# Engineering a nanobody against ketohydroxyglutarate aldolase

The target was ketohydroxyglutarate aldolase from *Actinophytocola*: MAEEQVVISVADDRFGDMAAVVEALRHAGLRVSEVLDSVGVLTGTVDGDALGSLSTVPGVAEVERSRVYQLPD

The starting nanobody, numbered sequentially along its chain, was: QWQLVESGGGLVQAGGSLRLSCTASGFTLENFYLGWYRQTAGNEREWVAFITLSGRARYADSVKGRFTISRDNAKNTVYLQMNSLKPEDTAVYYCAAFRLSRYRPGRLDYYWGQGTPVTVSS

A model of the two together, with the target as the first chain:
Amino acid sequence: MAEEQVVISVADDRFGDMAAVVEALRHAGLRVSEVLDSVGVLTGTVDGDALGSLSTVPGVAEVERSRVYQLPD
Amino acid sequence: QWQLVESGGGLVQAGGSLRLSCTASGFTLENFYLGWYRQTAGNEREWVAFITLSGRARYADSVKGRFTISRDNAKNTVYLQMNSLKPEDTAVYYCAAFRLSRYRPGRLDYYWGQGTPVTVSS
Repeated sequence: MAEEQVVISVADDRFGDMAAVVEALRHAGLRVSEVLDSVGVLTGTVDGDALGSLSTVPGVAEVERSRVYQLPD
Repeated sequence: QWQLVESGGGLVQAGGSLRLSCTASGFTLENFYLGWYRQTAGNEREWVAFITLSGRARYADSVKGRFTISRDNAKNTVYLQMNSLKPEDTAVYYCAAFRLSRYRPGRLDYYWGQGTPVTVSS
């Protein structure tokens, strides 16, 4: 299945526990790349068949995937 | 060449308002996450506000209720409306645009403006 790039927003009331939310996302299949603690946002990659599971993780407010089509090199 | 250009900064009395603008040239902001940061002398840049592709806004606690970020993709511009300004809001304000990297999966490419100074006097 194709790999997806994602930006994940953490719920406002979970900013103080970003590490726990990040770890739960890793267990759901997210390969974490960047964590923007103060903004409450993190980025990474996930297999397309696991993408839906990310939104069910406690503390996740929104999962946005890349909307830009990439052309083959 | 692409660039981000901030405008709207200046000197204002406490309690006053300013509207900062940041316009991109050489590229479109439509597919970027956008933010405002600020920096005082001797300190690291501090995040102020962030707006997603869908228009959802987030703010640092220190500015919530006073500042509003917005985007106008047709004008290729992001705004920061700053109300009820305080002397502690004095800083150089930077516009930033972020997107997922084409070449580094899951990582962000960052684009910064040159900064616009804001001074709030008491």

All structures and binding outcomes described here were predicted by computation, and none was measured.

## Round 1: Positions 106 and 107

Mutating glycine 106 to tyrosine and arginine 107 to asparagine in the binder's CDR3 lowered predicted affinity. The Gly106 backbone had hydrogen-bonded to target Gln5 and Thr43, while Arg107 had bonded to the backbone of target Ser33 and formed a salt bridge with Glu34. The mutant could not be placed reliably on the target, and neither mutation could be blamed alone. The starting sequence remained the working design.

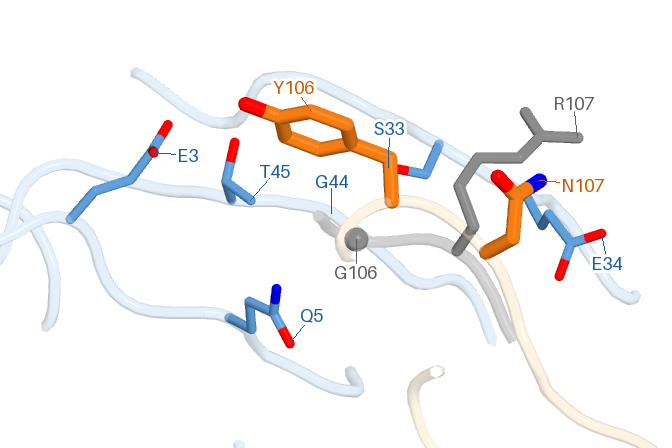
Glycine 106 to tyrosine and arginine 107 to asparagine, with old side chains gray, new ones orange, and target residues, including Gln5, Ser33 and Glu34, blue. Throughout, dashed lines are the polar contacts of just the one model drawn; the text counts only contacts that most of the models share.

## Round 2: Position 31

Changing asparagine 31 to phenylalanine in CDR1 left predicted affinity about the same. Asn31 had made no steady contact, whereas the new ring lay against target Tyr69. The added contact brought no evident benefit, and the mutation was set aside.

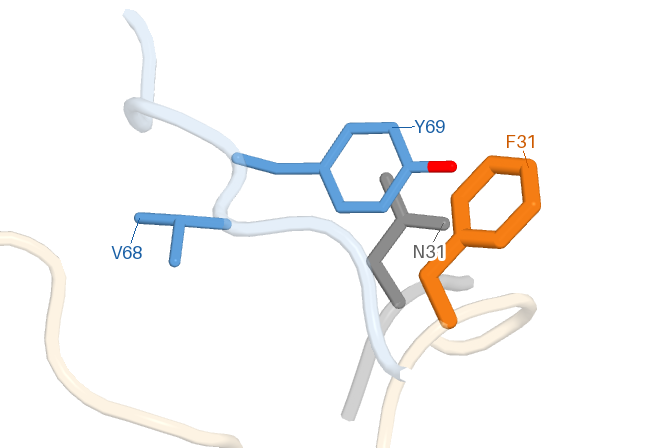
Asparagine 31 to phenylalanine, near target Val68 and Tyr69.

## Round 3: Position 107

With arginine 107 to tyrosine, predicted affinity rose. Tyr107 packed against target Ser33 and Glu34, giving up the arginine's salt bridge and hydrogen bond. This stretch of target strand apparently did not need a charged partner at position 107. The tyrosine entered the working design.

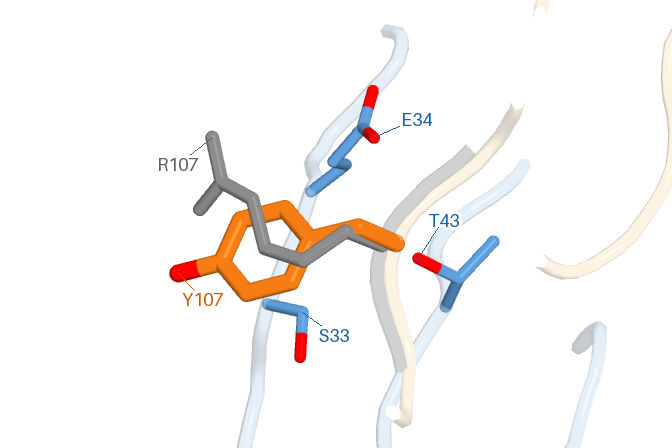
Arginine 107 to tyrosine, with target Ser33, Glu34 and Thr43.

## Round 4: Positions 52 and 98

Together, threonine 52 to asparagine in CDR2 and phenylalanine 98 to asparagine in CDR3 raised predicted affinity, and both were kept. Thr52 had only grazed target Ser9, Glu62 and Glu64, but Asn52 hydrogen-bonded to both glutamates, whose carboxylates are good partners for an amide. Binder Leu53 gained packing and a backbone hydrogen bond with target Glu64, while binder Tyr110 lost its bond to target Glu34. Position 98 made no steady contact in either form, so the contacts pointed to Asn52, although this round did not separate the two.

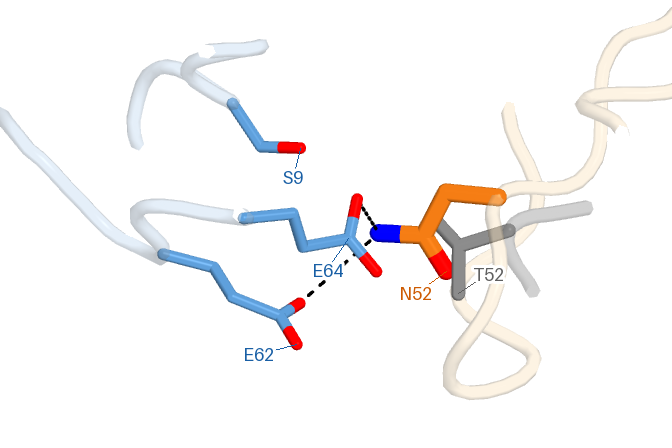
Threonine 52 to asparagine, with target Ser9, Glu62 and Glu64.

## Round 5: Position 100

The CDR3 mutation leucine 100 to isoleucine made predicted affinity fall. Leu100 had nestled among target Gln5, Val6, Val7, Thr43 and Ser66. Isoleucine, which branches closer to the backbone, no longer reached Val6, and binder Ser101 lost its backbone bond to target Gln5. New contacts from binder Phe32 to target Leu71 and binder Pro105 to target Ser33 did not compensate. Shape seemed to matter here, and leucine stayed.

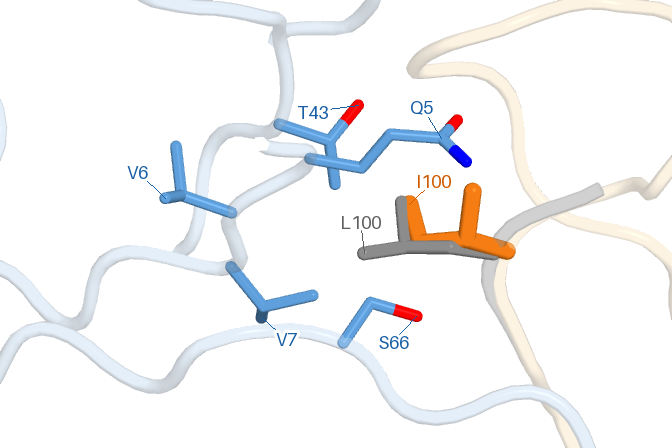
Leucine 100 to isoleucine, among target Gln5, Val6, Val7, Thr43 and Ser66.

## Round 6: Position 108

After the mutation of leucine 108 to phenylalanine, predicted affinity rose. This CDR3 residue kept its backbone hydrogen bond to target Glu34 and its packing against Thr43, and now also reached Val7 and Leu36. The larger ring probably covered more of the nonpolar surface of the target's strands. Phe108 was carried forward.

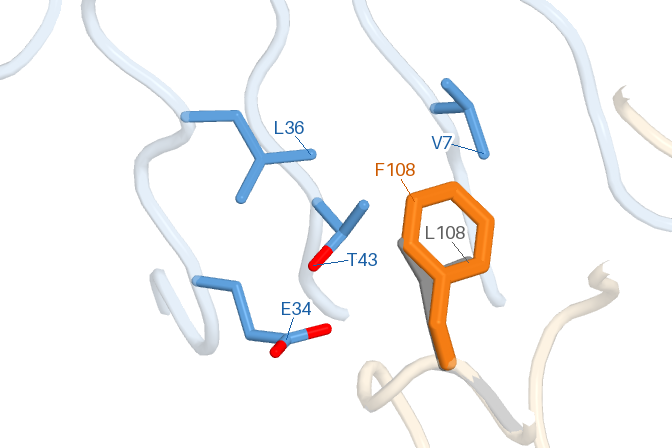
Leucine 108 to phenylalanine, with target Val7, Glu34, Leu36 and Thr43.

## Round 7: Position 53

Changing leucine 53 to isoleucine in CDR2 caused a large fall in predicted affinity. The backbone hydrogen bond to target Glu64 survived, but packing against that residue disappeared. A beta-branched side chain may have fitted the loop poorly, though the lost contact hardly explained so large an effect. Leu53 was retained.

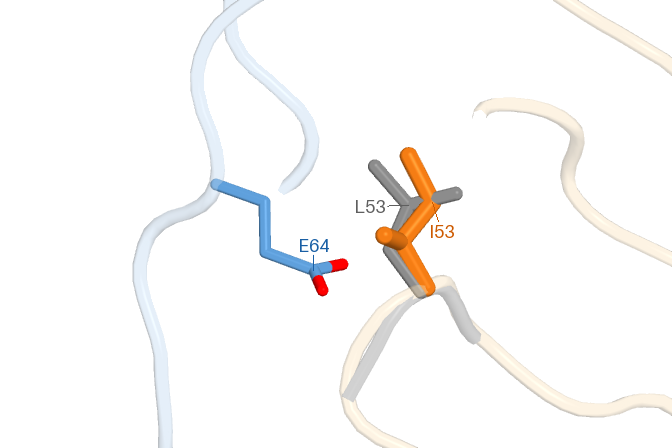
Leucine 53 to isoleucine, beside target Glu64.

## Round 8: Position 102

Arginine 102 to glutamate made little difference to predicted affinity. The CDR3 arginine had merely brushed target Val68 and Gln70, and the glutamate brushed only Val68. Tolerance of a charge reversal suggested a peripheral position. The working design kept Arg102.

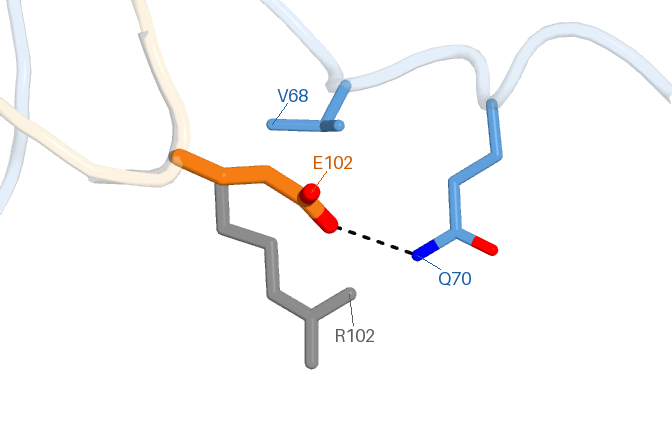
Arginine 102 to glutamate, near target Val68 and Gln70.

## Round 9: Positions 102 and 108

When arginine 102 to serine was combined with phenylalanine 108 to methionine, predicted affinity fell. Ser102 scarcely met target Val68. Met108 preserved the contacts with target Val7, Thr43 and Glu34 but lost Leu36. Given the earlier tolerance at position 102, removal of the ring was the likelier cause, although it was not tested alone. Neither mutation was kept.

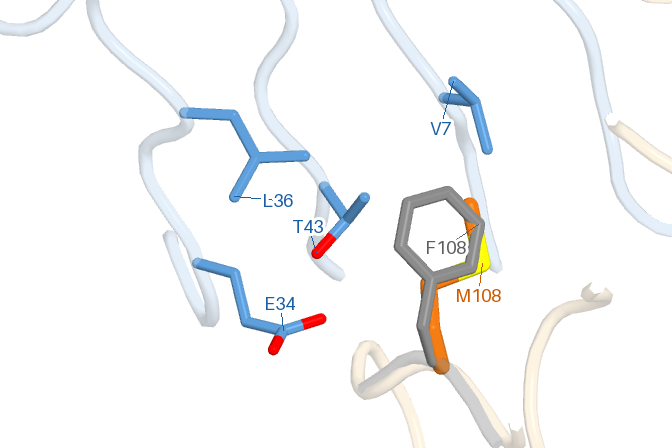
Phenylalanine 108 to methionine, with target Val7, Glu34, Leu36 and Thr43.

## Round 10: Positions 100 and 106

Pairing leucine 100 to valine with glycine 106 to arginine sent predicted affinity sharply down, and both were discarded. No dependable model of the complex emerged. Valine may have been too short to replace the leucine's packing, or arginine may have crowded the glycine's backbone bonds to target Gln5 and Thr43. The two effects could not be separated.

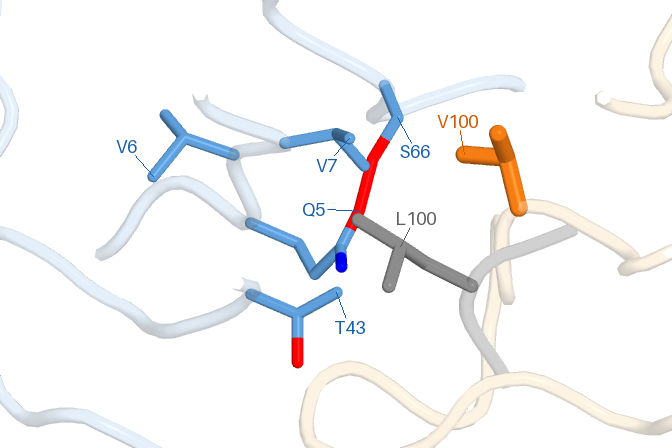
Leucine 100 to valine, among target Gln5, Val6, Val7, Thr43 and Ser66.

## Round 11: Positions 52 and 58

With asparagine 52 to glutamate and arginine 58 to tyrosine, both in CDR2, predicted affinity fell steeply. Arg58 had formed a salt bridge with target Asp12, bonded to the backbones of Val10, Val39 and Gly40, and packed against Phe15 and Val39. Tyrosine was unlikely to reproduce that network, and Glu52 would have brought negative charge toward target Glu62 and Glu64. The mutant's placement was too uncertain to check either explanation, and the pair was dropped.

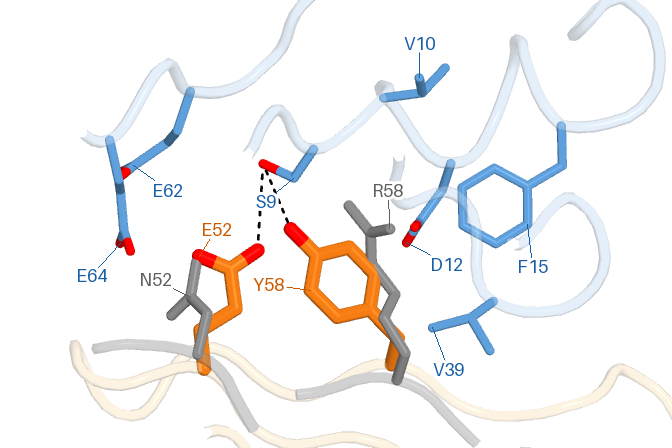
Arginine 58 to tyrosine and asparagine 52 to glutamate, with target residues including Asp12, Phe15, Glu62 and Glu64.

## Round 12: Position 107

On mutation of tyrosine 107 to isoleucine, predicted affinity held roughly steady. Both side chains rested against target Ser33 and Glu34, which suggested that this packing did not require an aromatic ring. Tyr107 stayed in place.

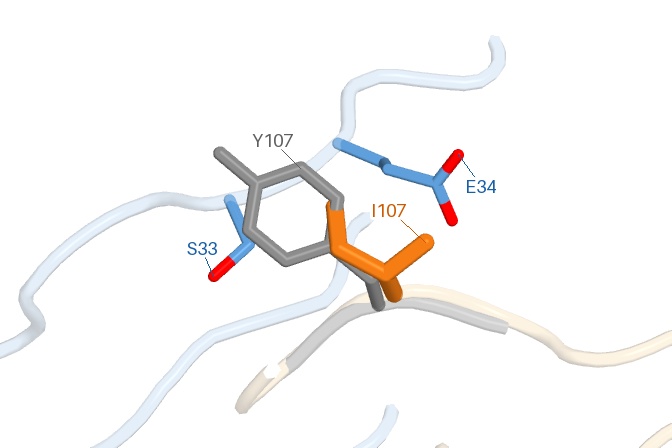
Tyrosine 107 to isoleucine, beside target Ser33 and Glu34.

## Round 13: Position 100

Leucine 100 to arginine produced a large fall in predicted affinity and was rejected. The binder no longer had a well-defined position on the target. A long, charged side chain probably could not be accommodated where leucine had packed against target Val6, Val7 and their neighbors. Since even isoleucine had fared worse, the site appeared selective for leucine's shape.

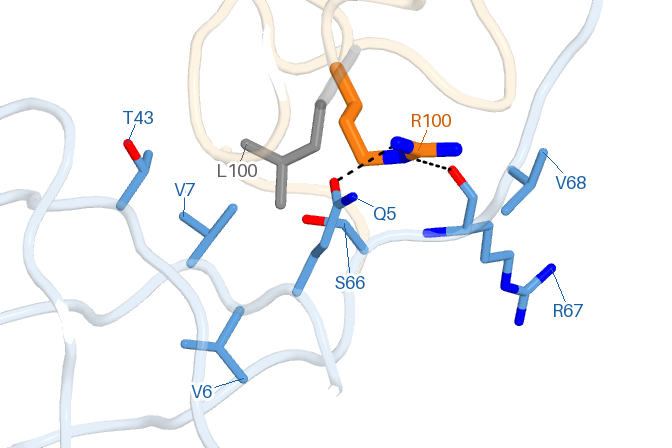
Leucine 100 to arginine, with target residues including Gln5, Val6, Val7, Thr43 and Ser66.

## Round 14: Position 99

Mutating arginine 99 to glycine in CDR3 raised predicted affinity. Arg99 had packed against target Tyr69 and bonded to its backbone. Glycine made no steady contact, but binder Asn31 now packed against Tyr69 and hydrogen-bonded to it. Removing a bulky side chain may have let this target loop settle against CDR1. Gly99 joined the working design.

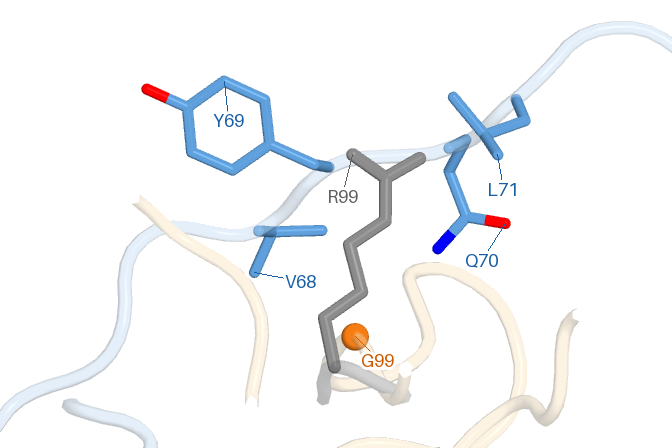
Arginine 99 to glycine, near target Val68, Tyr69, Gln70 and Leu71.

## Round 15: Position 52

Reverting asparagine 52 to threonine lowered predicted affinity. Hydrogen bonds to target Ser9, Glu62 and Glu64 gave way to glancing contacts, and binder Leu53 lost its backbone bond to Glu64, although binder Gly106 gained one to target Ser33. This single mutation showed that Asn52 contributed in its own right, and the asparagine was retained.

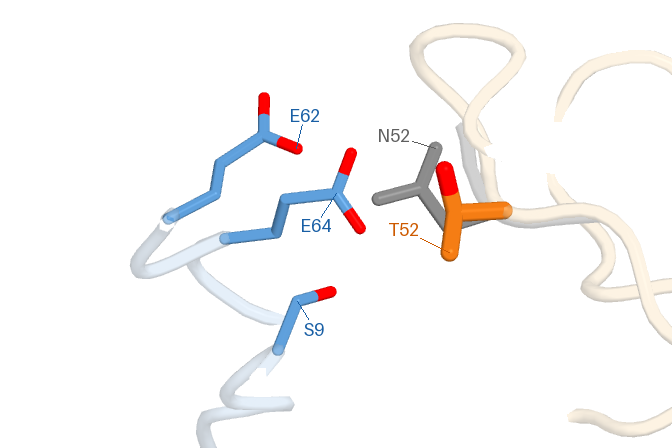
Asparagine 52 to threonine, with target Ser9, Glu62 and Glu64.

## Round 16: Position 32

After phenylalanine 32 to isoleucine in CDR1, predicted affinity fell markedly. Phe32 had touched both Tyr69 and Leu71 of the target, whereas isoleucine reached only Leu71. Binder Asn31 also lost its bond to Tyr69, and new packing of binder Tyr111 against target Pro72 did not offset the losses. The ring seemed to support this target loop, and Phe32 stayed.

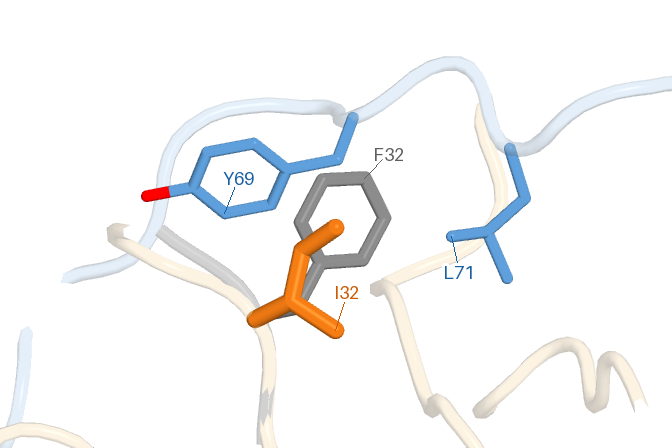
Phenylalanine 32 to isoleucine, beside target Tyr69 and Leu71.

## Round 17: Position 33

Changing tyrosine 33 to lysine greatly reduced predicted affinity. Tyr33 had packed against target Val7 and Glu64 and hydrogen-bonded to the latter. Lysine still touched Val7 and formed a salt bridge with Glu64, but the bonds from binder Asn52 to target Ser9 and from the binder's Ser54 backbone to Glu64 disappeared. The ring probably helped organize this polar network, and the tyrosine was kept.

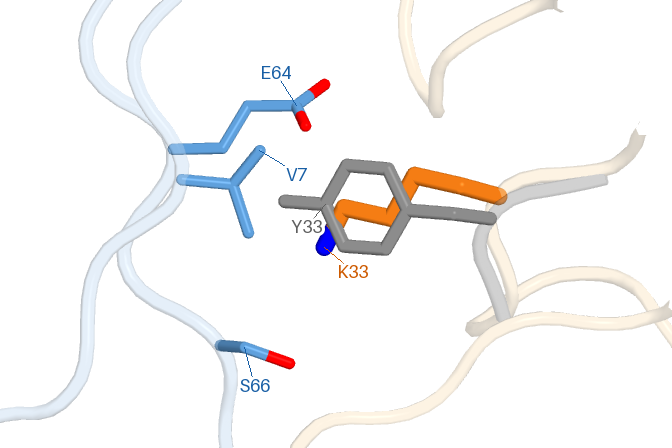
Tyrosine 33 to lysine, with target Val7, Glu64 and Ser66.

## Round 18: Position 105

Proline 105 to arginine in CDR3 left predicted affinity essentially unchanged. Arg105 preserved the backbone bond to target Ser33 and added a salt bridge with Glu3 and packing against Gln5, while binder Ser101 lost its backbone bond to Gln5. The gains and loss may have canceled, and the mutation was not adopted.

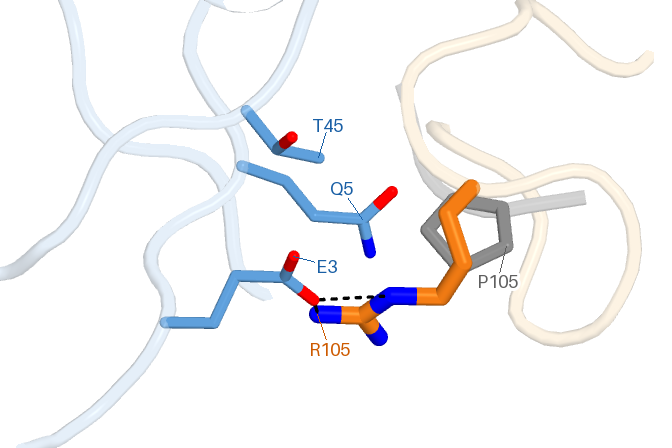
Proline 105 to arginine, near target Glu3, Gln5 and Thr45.

## The final design and what the predictions favored

The best design was the one reached in round 14, with a confidently modeled interface and a predicted affinity far above that of the start. It carried threonine 52 to asparagine, phenylalanine 98 to asparagine, arginine 99 to glycine, arginine 107 to tyrosine and leucine 108 to phenylalanine.

Its sequence was: QWQLVESGGGLVQAGGSLRLSCTASGFTLENFYLGWYRQTAGNEREWVAFINLSGRARYADSVKGRFTISRDNAKNTVYLQMNSLKPEDTAVYYCAANGLSRYRPGYFDYYWGQGTPVTVSS

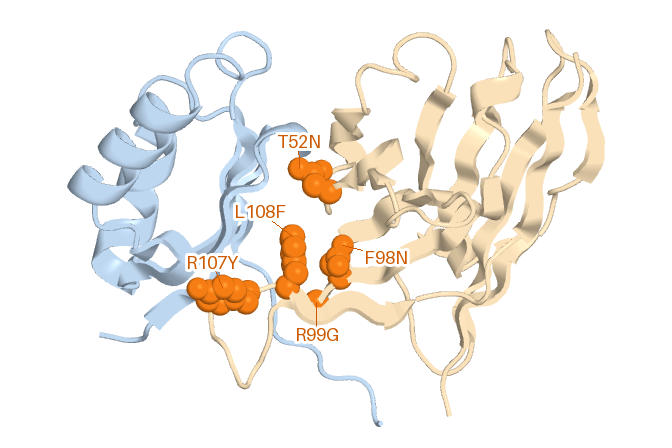
The final complex, with the target pale blue, the binder pale orange and side chains that differ from the start as orange spheres.

The predictions favored closely fitting hydrophobic side chains over the target's strands: leucine at binder position 100 against target Val7 and Thr43, and phenylalanine at 108 extending to target Leu36. An uncharged packing residue, tyrosine or isoleucine, suited binder position 107. Around target Glu62 and Glu64, the preferred binder residues were Asn52 for its hydrogen-bonding amide, Tyr33 for its ring and hydroxyl, and Leu53 for packing. The target loop bearing Tyr69 and Leu71 was best served by an aromatic Phe32, with glycine at binder position 99.

Binder Trp47 and Phe50 covered target Val39 but were never varied. The Arg58 network and the Gly106 backbone bonds also appeared worth preserving, although those binder positions were changed only in paired mutations.

The predictions argued against isoleucine at binder positions 32, 53 and 100, lysine at 33 and arginine at 100. Added contacts did not by themselves raise predicted affinity, as the ring at 31 and the salt bridge at 105 showed.